Target: the pathogenicity locus protein from Methanoplanus sp. FWC-SCC4.

Target sequence: MELTDIPGVGRTIAADLREAGYSSVSDLKGEVPEDIFFKINYLHRGNVHRSFLYVLRSAVYYADNIESRCLDPELLQWWKWMDG

Starting nanobody, numbered sequentially along its chain: QVQLQESGGGLVQAGGSLTLSCAVSGLTFSDASMGWFRQAPGKEREFVAAIGSSGGRTYYTDSVKGRFTISRDNAKNTVFLQMNSLKPEDTAVYYCAATTIDVEGAPELEIAWAYWGQGTQVTVSS

This is the structural model for those sequences.
């Protein structure tokens, strides 16, 4: 499965993920979204917008749950993962 | 590094038309979603229109449907807002916005938009 198959992940976000060492959906499985965000933010010298974190939370959820068919469709929507 | 520059604002009579432009640099424009927001005096900033990166899917707030058209020219790294049949209620500062996430489902949420222009004033006189 390609990274761009994940809802909310377009070509730019997929390239950022690949730069950080995440090349496929399976590479996201079991990851901590905040750790991914901080790694990418470091590579981009602190210029990564917080909405990217919300997309990462949804993306890791997708990766963790896509093969088991236990997906909640609302949790594929990145705006459901905002801080409060 | 990412810069958005709006232009085309001004004073216009009710019933008139304006075209706003927003030139974008510092990102891969064809991969970005583009949007327009506006803020009237004393009010919160509100969503006006958005256009997606891949095939030009467009979104409009109800109050502008049929009157406003968002479009983009990827060769010029520019997004446009054609505003027709302008009303005094359209008076506001108009902001261009850009993001690299897909805005499908929630383009009206300001948190989606990573980059913002400084705004251009549109004033519609009665």
């Amino acid at each position: 499965m390609e990274l761009t198959d994940i809802p909310g992940v377009g070509r730019t976000i997929a390239a950022d993920l690949r730069e950080a060492g995440y090349s496929s959906v399976s590479d996201l499985k079991g990851e901590v979204p905040e750790d991914i965000f901080f790694k990418i933010n470091y590579l981009h010298r602190g210029n990564v917008h917080r909405s990217f974190l919300y997309v990462l939370r949804s993306a890791v959820y997708y990766a963790d749950n896509i093969e088991s068919r236990c997906l909640d469709p609302e949790l594929l929507q990145w705006w459901k993962w905002m801080d409060g | 590094q990412v810069q958005l520059q709006e232009s085309g604002g001004g004073l216009v009579q009710a019933g008139g038309s304006l075209t706003l432009s927003c030139a974008v640099s510092g990102l891969t424009f064809s991969d970005a979603s583009m949007g327009w927001f506006r803020q009237a005096p004393g009010k919160e900033r509100e969503f006006v229109a958005a256009i997606g990166s891949s095939g030009g899917r467009t979104y409009y707030t109800d109050s502008v449907k049929g009157r406003f058209t968002i479009s983009r020219d990827n060769a010029k790294n520019t997004v446009f807002l054609q505003m027709n049949s302008l009303k005094p209620e359209d008076t506001a500062v108009y902001y261009c916005a850009a993001t690299t996430i897909d805005v499908e489902g929630a383009p009206e949420l300001e948190i989606a938009w990573a980059y913002w222009g400084q705004g251009t004033q549109v004033t519609v006189s009665s």

All structures and effects on binding described here are computed predictions, and none has been tested by experiment.

## Design 1: position 100

How does changing T to R at position 100, in the binder's CDR3 loop, affect predicted affinity for the target?

Result: It probably lowers it, so the starting design remains the running best. T100 rests against target T12, whereas the arginine variant cannot be placed reliably. A long, charged side chain may be a poor fit where compact threonine sits.

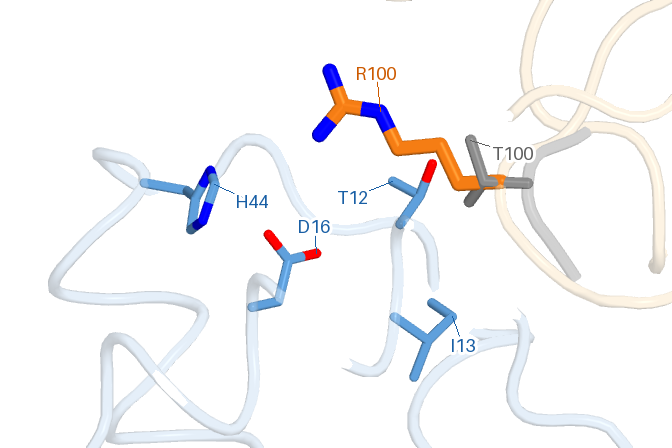
T to R at binder position 100, with the old side chain in gray, the new one in orange, and target T12, I13, D16 and H44 in blue. In every panel, a dashed line is a polar contact in that particular model; the text goes by what most predictions agree on, which may be fewer bonds.

## Design 2: position 101

Suppose someone changes I to F at position 101 in CDR3. Would that be an upgrade for binding?

Result: No, a predicted downgrade, and isoleucine stays. I101 nestles among target I13, V55 and W78, a hydrophobic patch suited to a branched aliphatic group. Phenylalanine yields no dependable model of the complex, perhaps because its rigid ring is the wrong shape for that space.

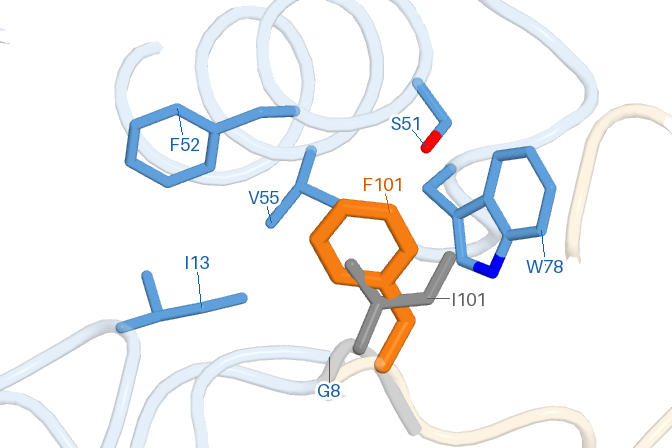
I to F at binder position 101, near target I13, F52, V55 and W78.

## Design 3: position 114

Does the variant with A to L at position 114 in CDR3 still hold onto the target as well as before?

Result: No, it is predicted to hold on less well and is dropped. A114 sets its methyl group against target H49. With leucine the binding arrangement becomes uncertain, which suggests limited room beside that histidine.

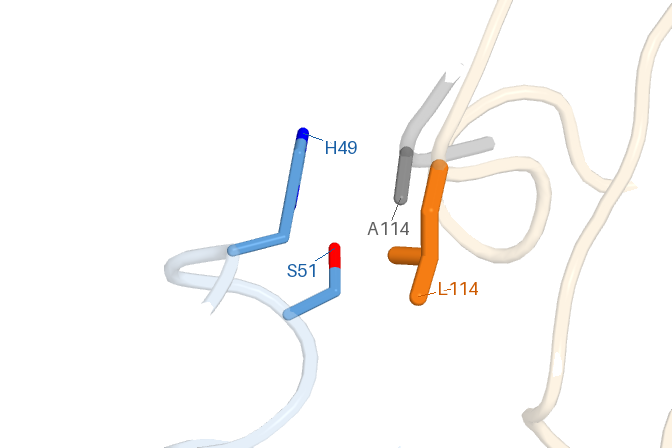
A to L at binder position 114, beside target H49 and S51.

## Design 4: position 111

Is I to E at position 111 in CDR3 deleterious to binding?

Result: No, it is predicted to be advantageous, and E111 enters the running best. I111 touches target H49, Y54, W78 and M82, while glutamate keeps only M82. Losing contacts does not explain the gain; one possibility is that the position is exposed enough for a carboxylate to stay comfortably hydrated.

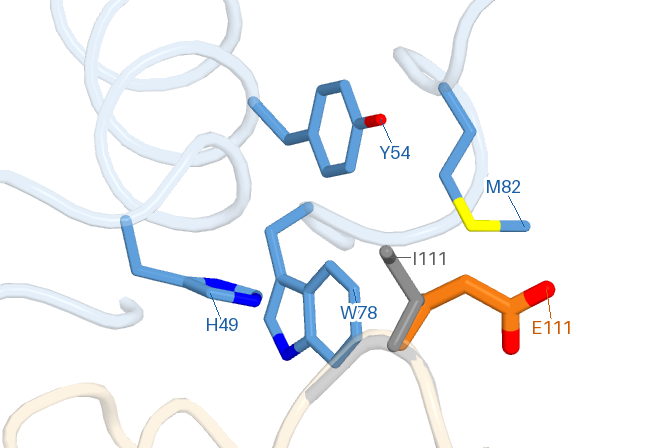
I to E at binder position 111, with target H49, Y54, W78 and M82.

## Design 5: positions 106 and 114

How do A to M at position 106 and A to H at position 114, both in CDR3, change predicted affinity?

Result: They probably lower it sharply, and both alanines stay. A106 lies against target W79 and A114 against target H49, but the variant has no trustworthy placement. Crowding at either site is plausible, though the pair does not reveal which substitution is responsible.

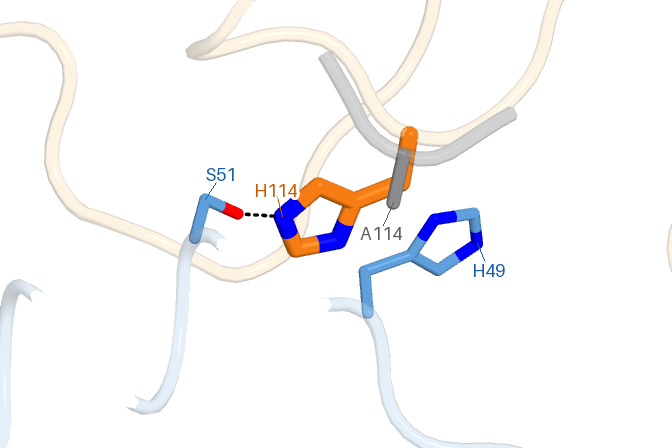
A to H at binder position 114, next to target H49 and S51.

## Design 6: position 31

Suppose someone changes D to W at position 31 in the binder's CDR1. Would that be an upgrade for binding?

Result: Yes, a predicted upgrade, and W31 is carried forward. D31 forms a salt bridge with target R11 and a hydrogen bond to target T12. Tryptophan gives these up and lies against both residues, while binder D102 gains a backbone-to-backbone hydrogen bond with target G8. The broad indole, a common partner for arginine, may cover enough surface to outweigh the lost polar interactions.

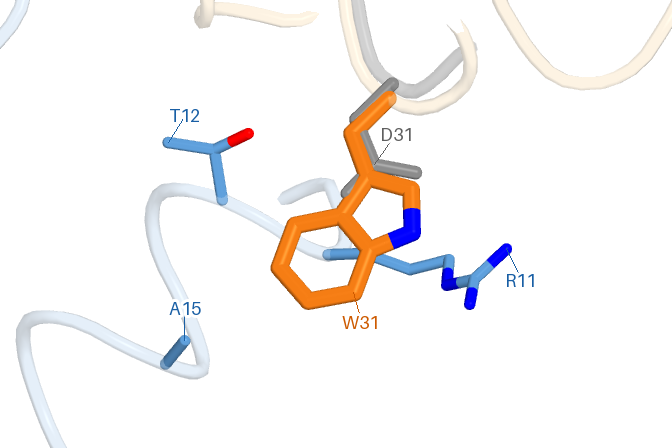
D to W at binder position 31, near target R11, T12 and A15.

## Design 7: position 101

Does the variant with I to T at binder position 101 still hold onto the target as well as before?

Result: No, its predicted hold is far weaker, so I101 remains. In the running best, isoleucine reaches target I13, S51, V55 and W78. Threonine hydrogen bonds to S51 and still meets W78, but loses I13 and V55, and the backbone bond between binder D102 and target G8 disappears. The new polar contact apparently cannot pay for leaving a hydrophobic patch underfilled.

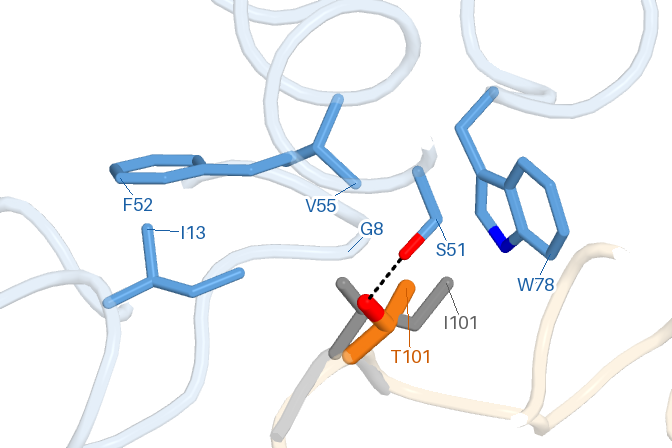
I to T at binder position 101, among target I13, S51, V55 and W78.

## Design 8: position 114

Is A to S at binder position 114 deleterious to binding?

Result: Yes, it is predicted to be deleterious and is not kept. Both side chains touch target H49, so the contacts offer no explanation. Serine may pay for shielding its hydroxyl from water without gaining a partner. Together with the leucine result, this suggests a preference for something both small and nonpolar.

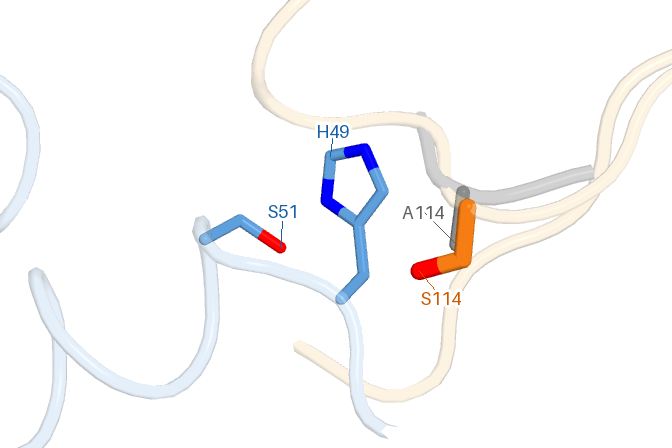
A to S at binder position 114, alongside target H49 and S51.

## Design 9: position 31

How does W to Y at binder position 31 change predicted affinity?

Result: It probably lowers it a great deal, and tryptophan stays. W31 spans target R11 and T12, while tyrosine meets only R11. An aromatic ring alone therefore seems insufficient, and the larger indole may be needed to cover both neighbors.

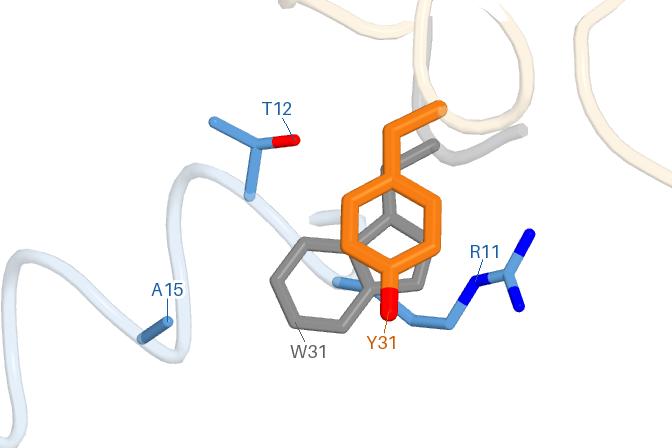
W to Y at binder position 31, with target R11, T12 and A15.

## Design 10: position 112

Suppose someone changes A to Y at position 112 in CDR3. Would that be an upgrade for binding?

Result: No, a large predicted downgrade, so A112 remains. Either residue contacts target W78. With tyrosine, however, binder I101 loses target I13 and binder D102 loses its backbone hydrogen bond to W78, although binder S30 gains one to target R11. The bulky ring may push the loop out of its preferred seat.

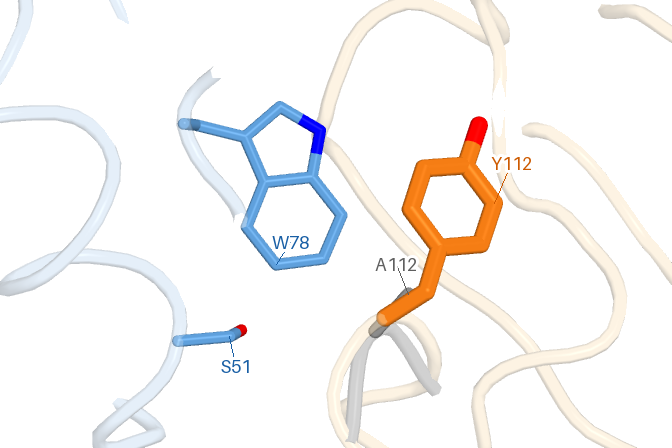
A to Y at binder position 112, beside target S51 and W78.

## Design 11: position 102

Does the variant with D to E at position 102 in CDR3 still hold onto the target as well as before?

Result: Yes, and it is predicted to hold even better, so E102 joins the running best. Both residues lie against target G8 and bond to it backbone to backbone. Glutamate loses the backbone hydrogen bond to target W78 but reaches target G10. Since the charge is unchanged, the extra methylene probably helps by extending along this glycine-rich loop.

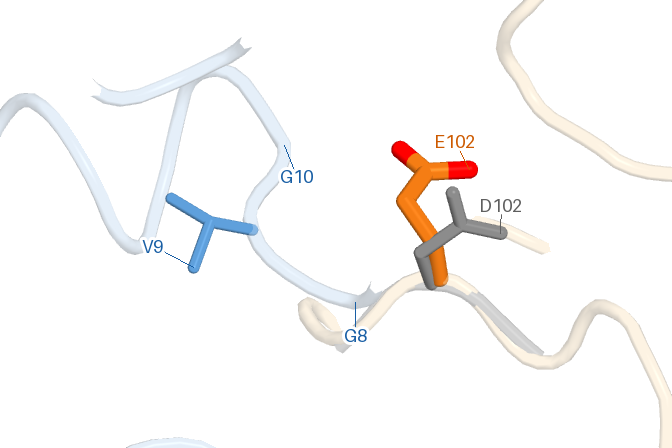
D to E at binder position 102, along target G8, V9 and G10.

## Design 12: position 113

Is W to Y at position 113 in CDR3 deleterious to binding?

Result: Yes, it is computed to be deleterious, and W113 is retained. Each ring only grazes target H49, so direct contact does not account for the difference. Tryptophan might instead support the shape of the binder's own loop.

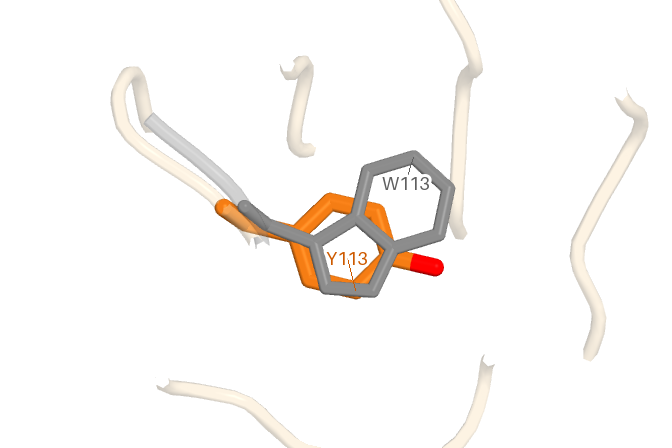
W to Y at binder position 113, with no target residue near enough to be drawn.

## Design 13: positions 31 and 106

How do W to D at position 31 and A to G at position 106 change the binder's predicted affinity?

Result: They probably lower it greatly, and neither is kept. D31 restores the salt bridge to target R11 but lacks tryptophan's packing against target T12. Where A106 rests on target W79, glycine only brushes W78 and W79. Undoing the gain of design 6 probably contributes, but the effects are not separated here.

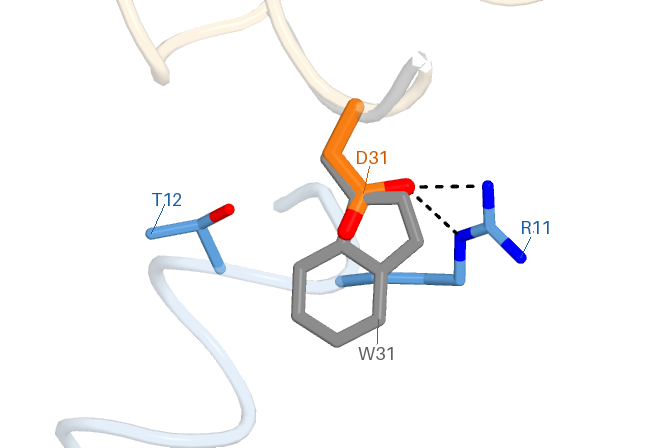
W to D at binder position 31, next to target R11 and T12.

## Design 14: positions 102 and 113

Suppose someone changes E to D at position 102 and W to Y at position 113 of the binder. Would that be an upgrade?

Result: No, a steep downgrade in predicted binding, leaving the running best unchanged. D102 regains the backbone hydrogen bond to target W78 but loses target G10, and position 113 still only skims target H49. Each residue is the less favored choice when compared singly, so their costs plausibly accumulate.

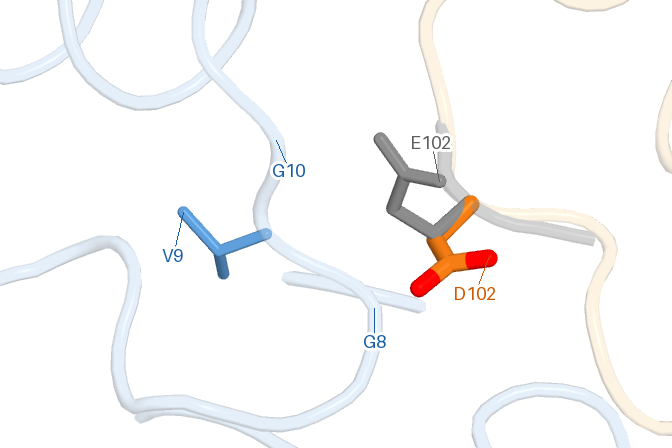
E to D at binder position 102, near target G8, V9 and G10.

## Design 15: positions 106 and 113

Does the binder with A to G at position 106 and W to Y at position 113 still hold on as well as before?

Result: No, it is predicted to hold on much less well and is set aside. Glycine trades alanine's packing against target W79 for glancing contact with W78 and W79. Backbone hydrogen bonds appear from binder Y113, S30 and G105 to target H49, R11 and W78 respectively, and binder E111 reaches W78. These additions do not explain the loss, and show that a longer list of contacts can accompany a poorer prediction.

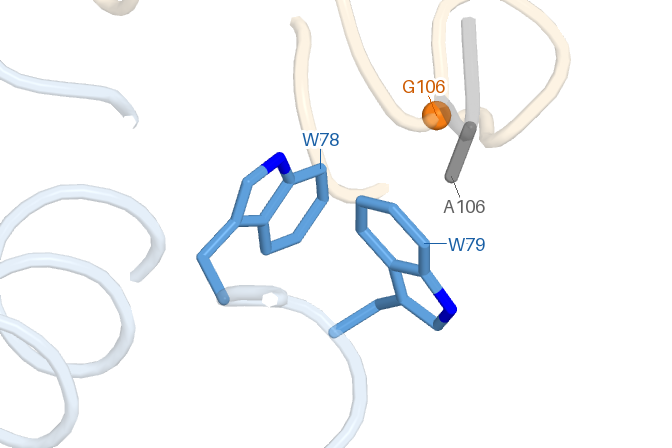
A to G at binder position 106, beside target W78 and W79.

## Design 16: positions 31 and 101

Is combining W to D at binder position 31 with I to H at position 101 deleterious to binding?

Result: Yes, it is predicted to be severely deleterious, and both are discarded. W31 covers target R11 and T12, and I101 fills the patch around target I13, V55 and W78. The variant settles into no reliable complex. Removing the indole and putting a polar ring in a hydrophobic site could each contribute.

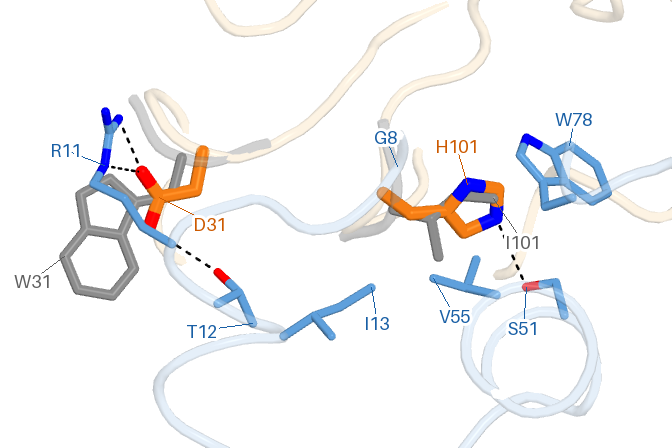
W to D at binder position 31 and I to H at position 101, with target R11, T12, I13, V55 and W78.

## Design 17: positions 106 and 107

How do A to G at position 106 and P to A at position 107, neighbors in CDR3, change predicted affinity?

Result: They probably raise it, and both enter the running best. Position 106 goes from packing against target W79 to lightly touching W78 and W79, and neither residue at 107 makes lasting target contact. Binder G105 gains a backbone hydrogen bond to W78, but design 15 has that bond too, so it is not sufficient. Adding glycine while removing proline's constraint may let the loop settle more comfortably; neither substitution can be credited alone.

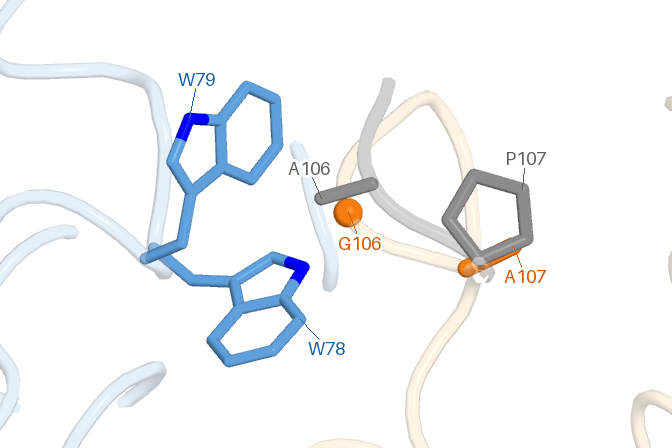
A to G at binder position 106 and P to A at position 107, near target W78 and W79.

## Design 18: positions 31 and 102

Suppose someone changes W to Y at position 31 and E to Y at position 102 of the binder. Would that be an upgrade?

Result: No, a major downgrade in predicted binding, and neither is adopted. W31 lies across target R11 and T12, and E102 follows target G8 and G10, while the variant's placement is uncertain. Y31 already fares poorly alone, so any added cost of a bulky ring at 102 remains unknown.

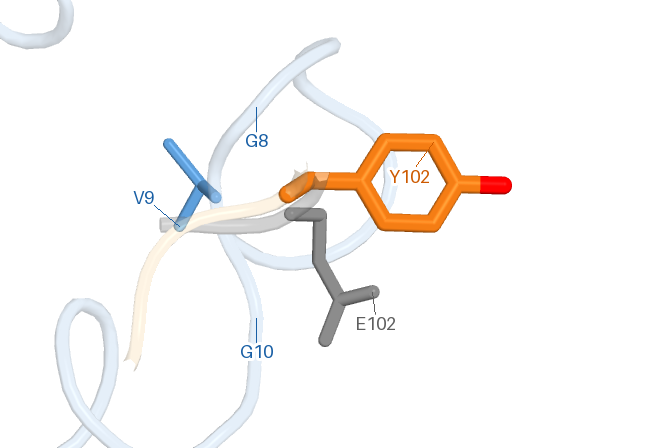
E to Y at binder position 102, with the variant overlaid on the earlier design's pose beside target G8, V9 and G10.

## Design 19: position 111

Does the variant with E to H at binder position 111 still hold onto the target as well as before?

Result: No, it is expected to hold on less well, so E111 stays. Both residues touch target M82, but with histidine, binder I101 loses contact with target I13. Glutamate outperforms both isoleucine and histidine, which suggests that its charge or flexibility matters, although no salt bridge is seen.

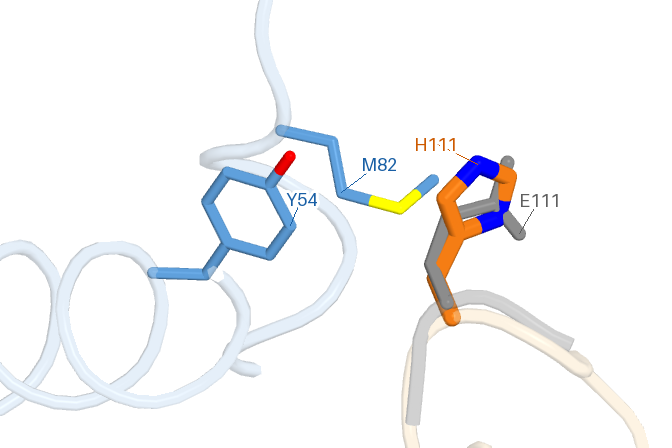
E to H at binder position 111, with target Y54 and M82.

## The overall best

Design 17 is the overall best, with a confidently modeled interface and far better predicted binding than the start. It carries D to W at position 31, D to E at 102, A to G at 106, P to A at 107 and I to E at 111.

Final sequence: QVQLQESGGGLVQAGGSLTLSCAVSGLTFSWASMGWFRQAPGKEREFVAAIGSSGGRTYYTDSVKGRFTISRDNAKNTVFLQMNSLKPEDTAVYYCAATTIEVEGGAELEEAWAYWGQGTQVTVSS

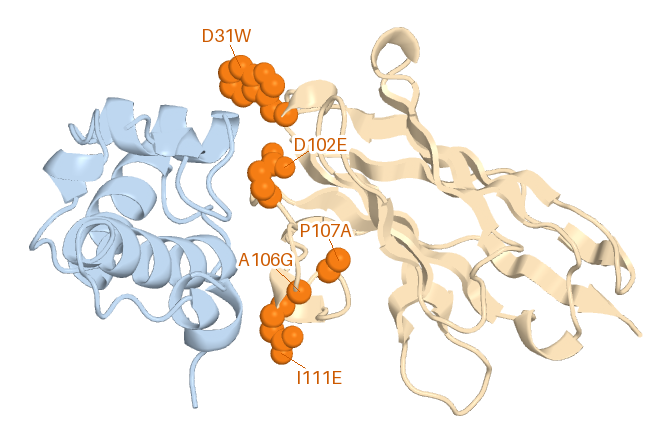
The whole final complex, with the target in pale blue, the binder in pale orange and the side chains that differ from the start as orange spheres.

## What this target wants

The predictions favor a CDR3 gathered around target W78. Binder I101 supplies a branched hydrophobic side chain to target I13, S51, V55 and W78. Binder L109, never varied, lies against target W78 and W79, and binder G105 makes a backbone hydrogen bond to W78. Compact residues are favored nearby: binder T100 against target T12, A112 against W78 and A114 against H49.

They also favor tryptophan at binder position 31 across target R11 and T12, glutamate at 102 along target G8 and G10, and glutamate at 111 beside target M82. Glycine at 106 is favored only in combination with alanine at 107, and W113 is worth keeping despite its faint contact.

The predictions argue against bulky side chains at binder positions 100, 112 and 114, an aromatic or polar residue at 101, serine at 114, and tyrosine in place of tryptophan at 31 or 113. At positions 31 and 101, close packing is predicted to be worth more than the salt bridge or hydrogen bond offered in its place.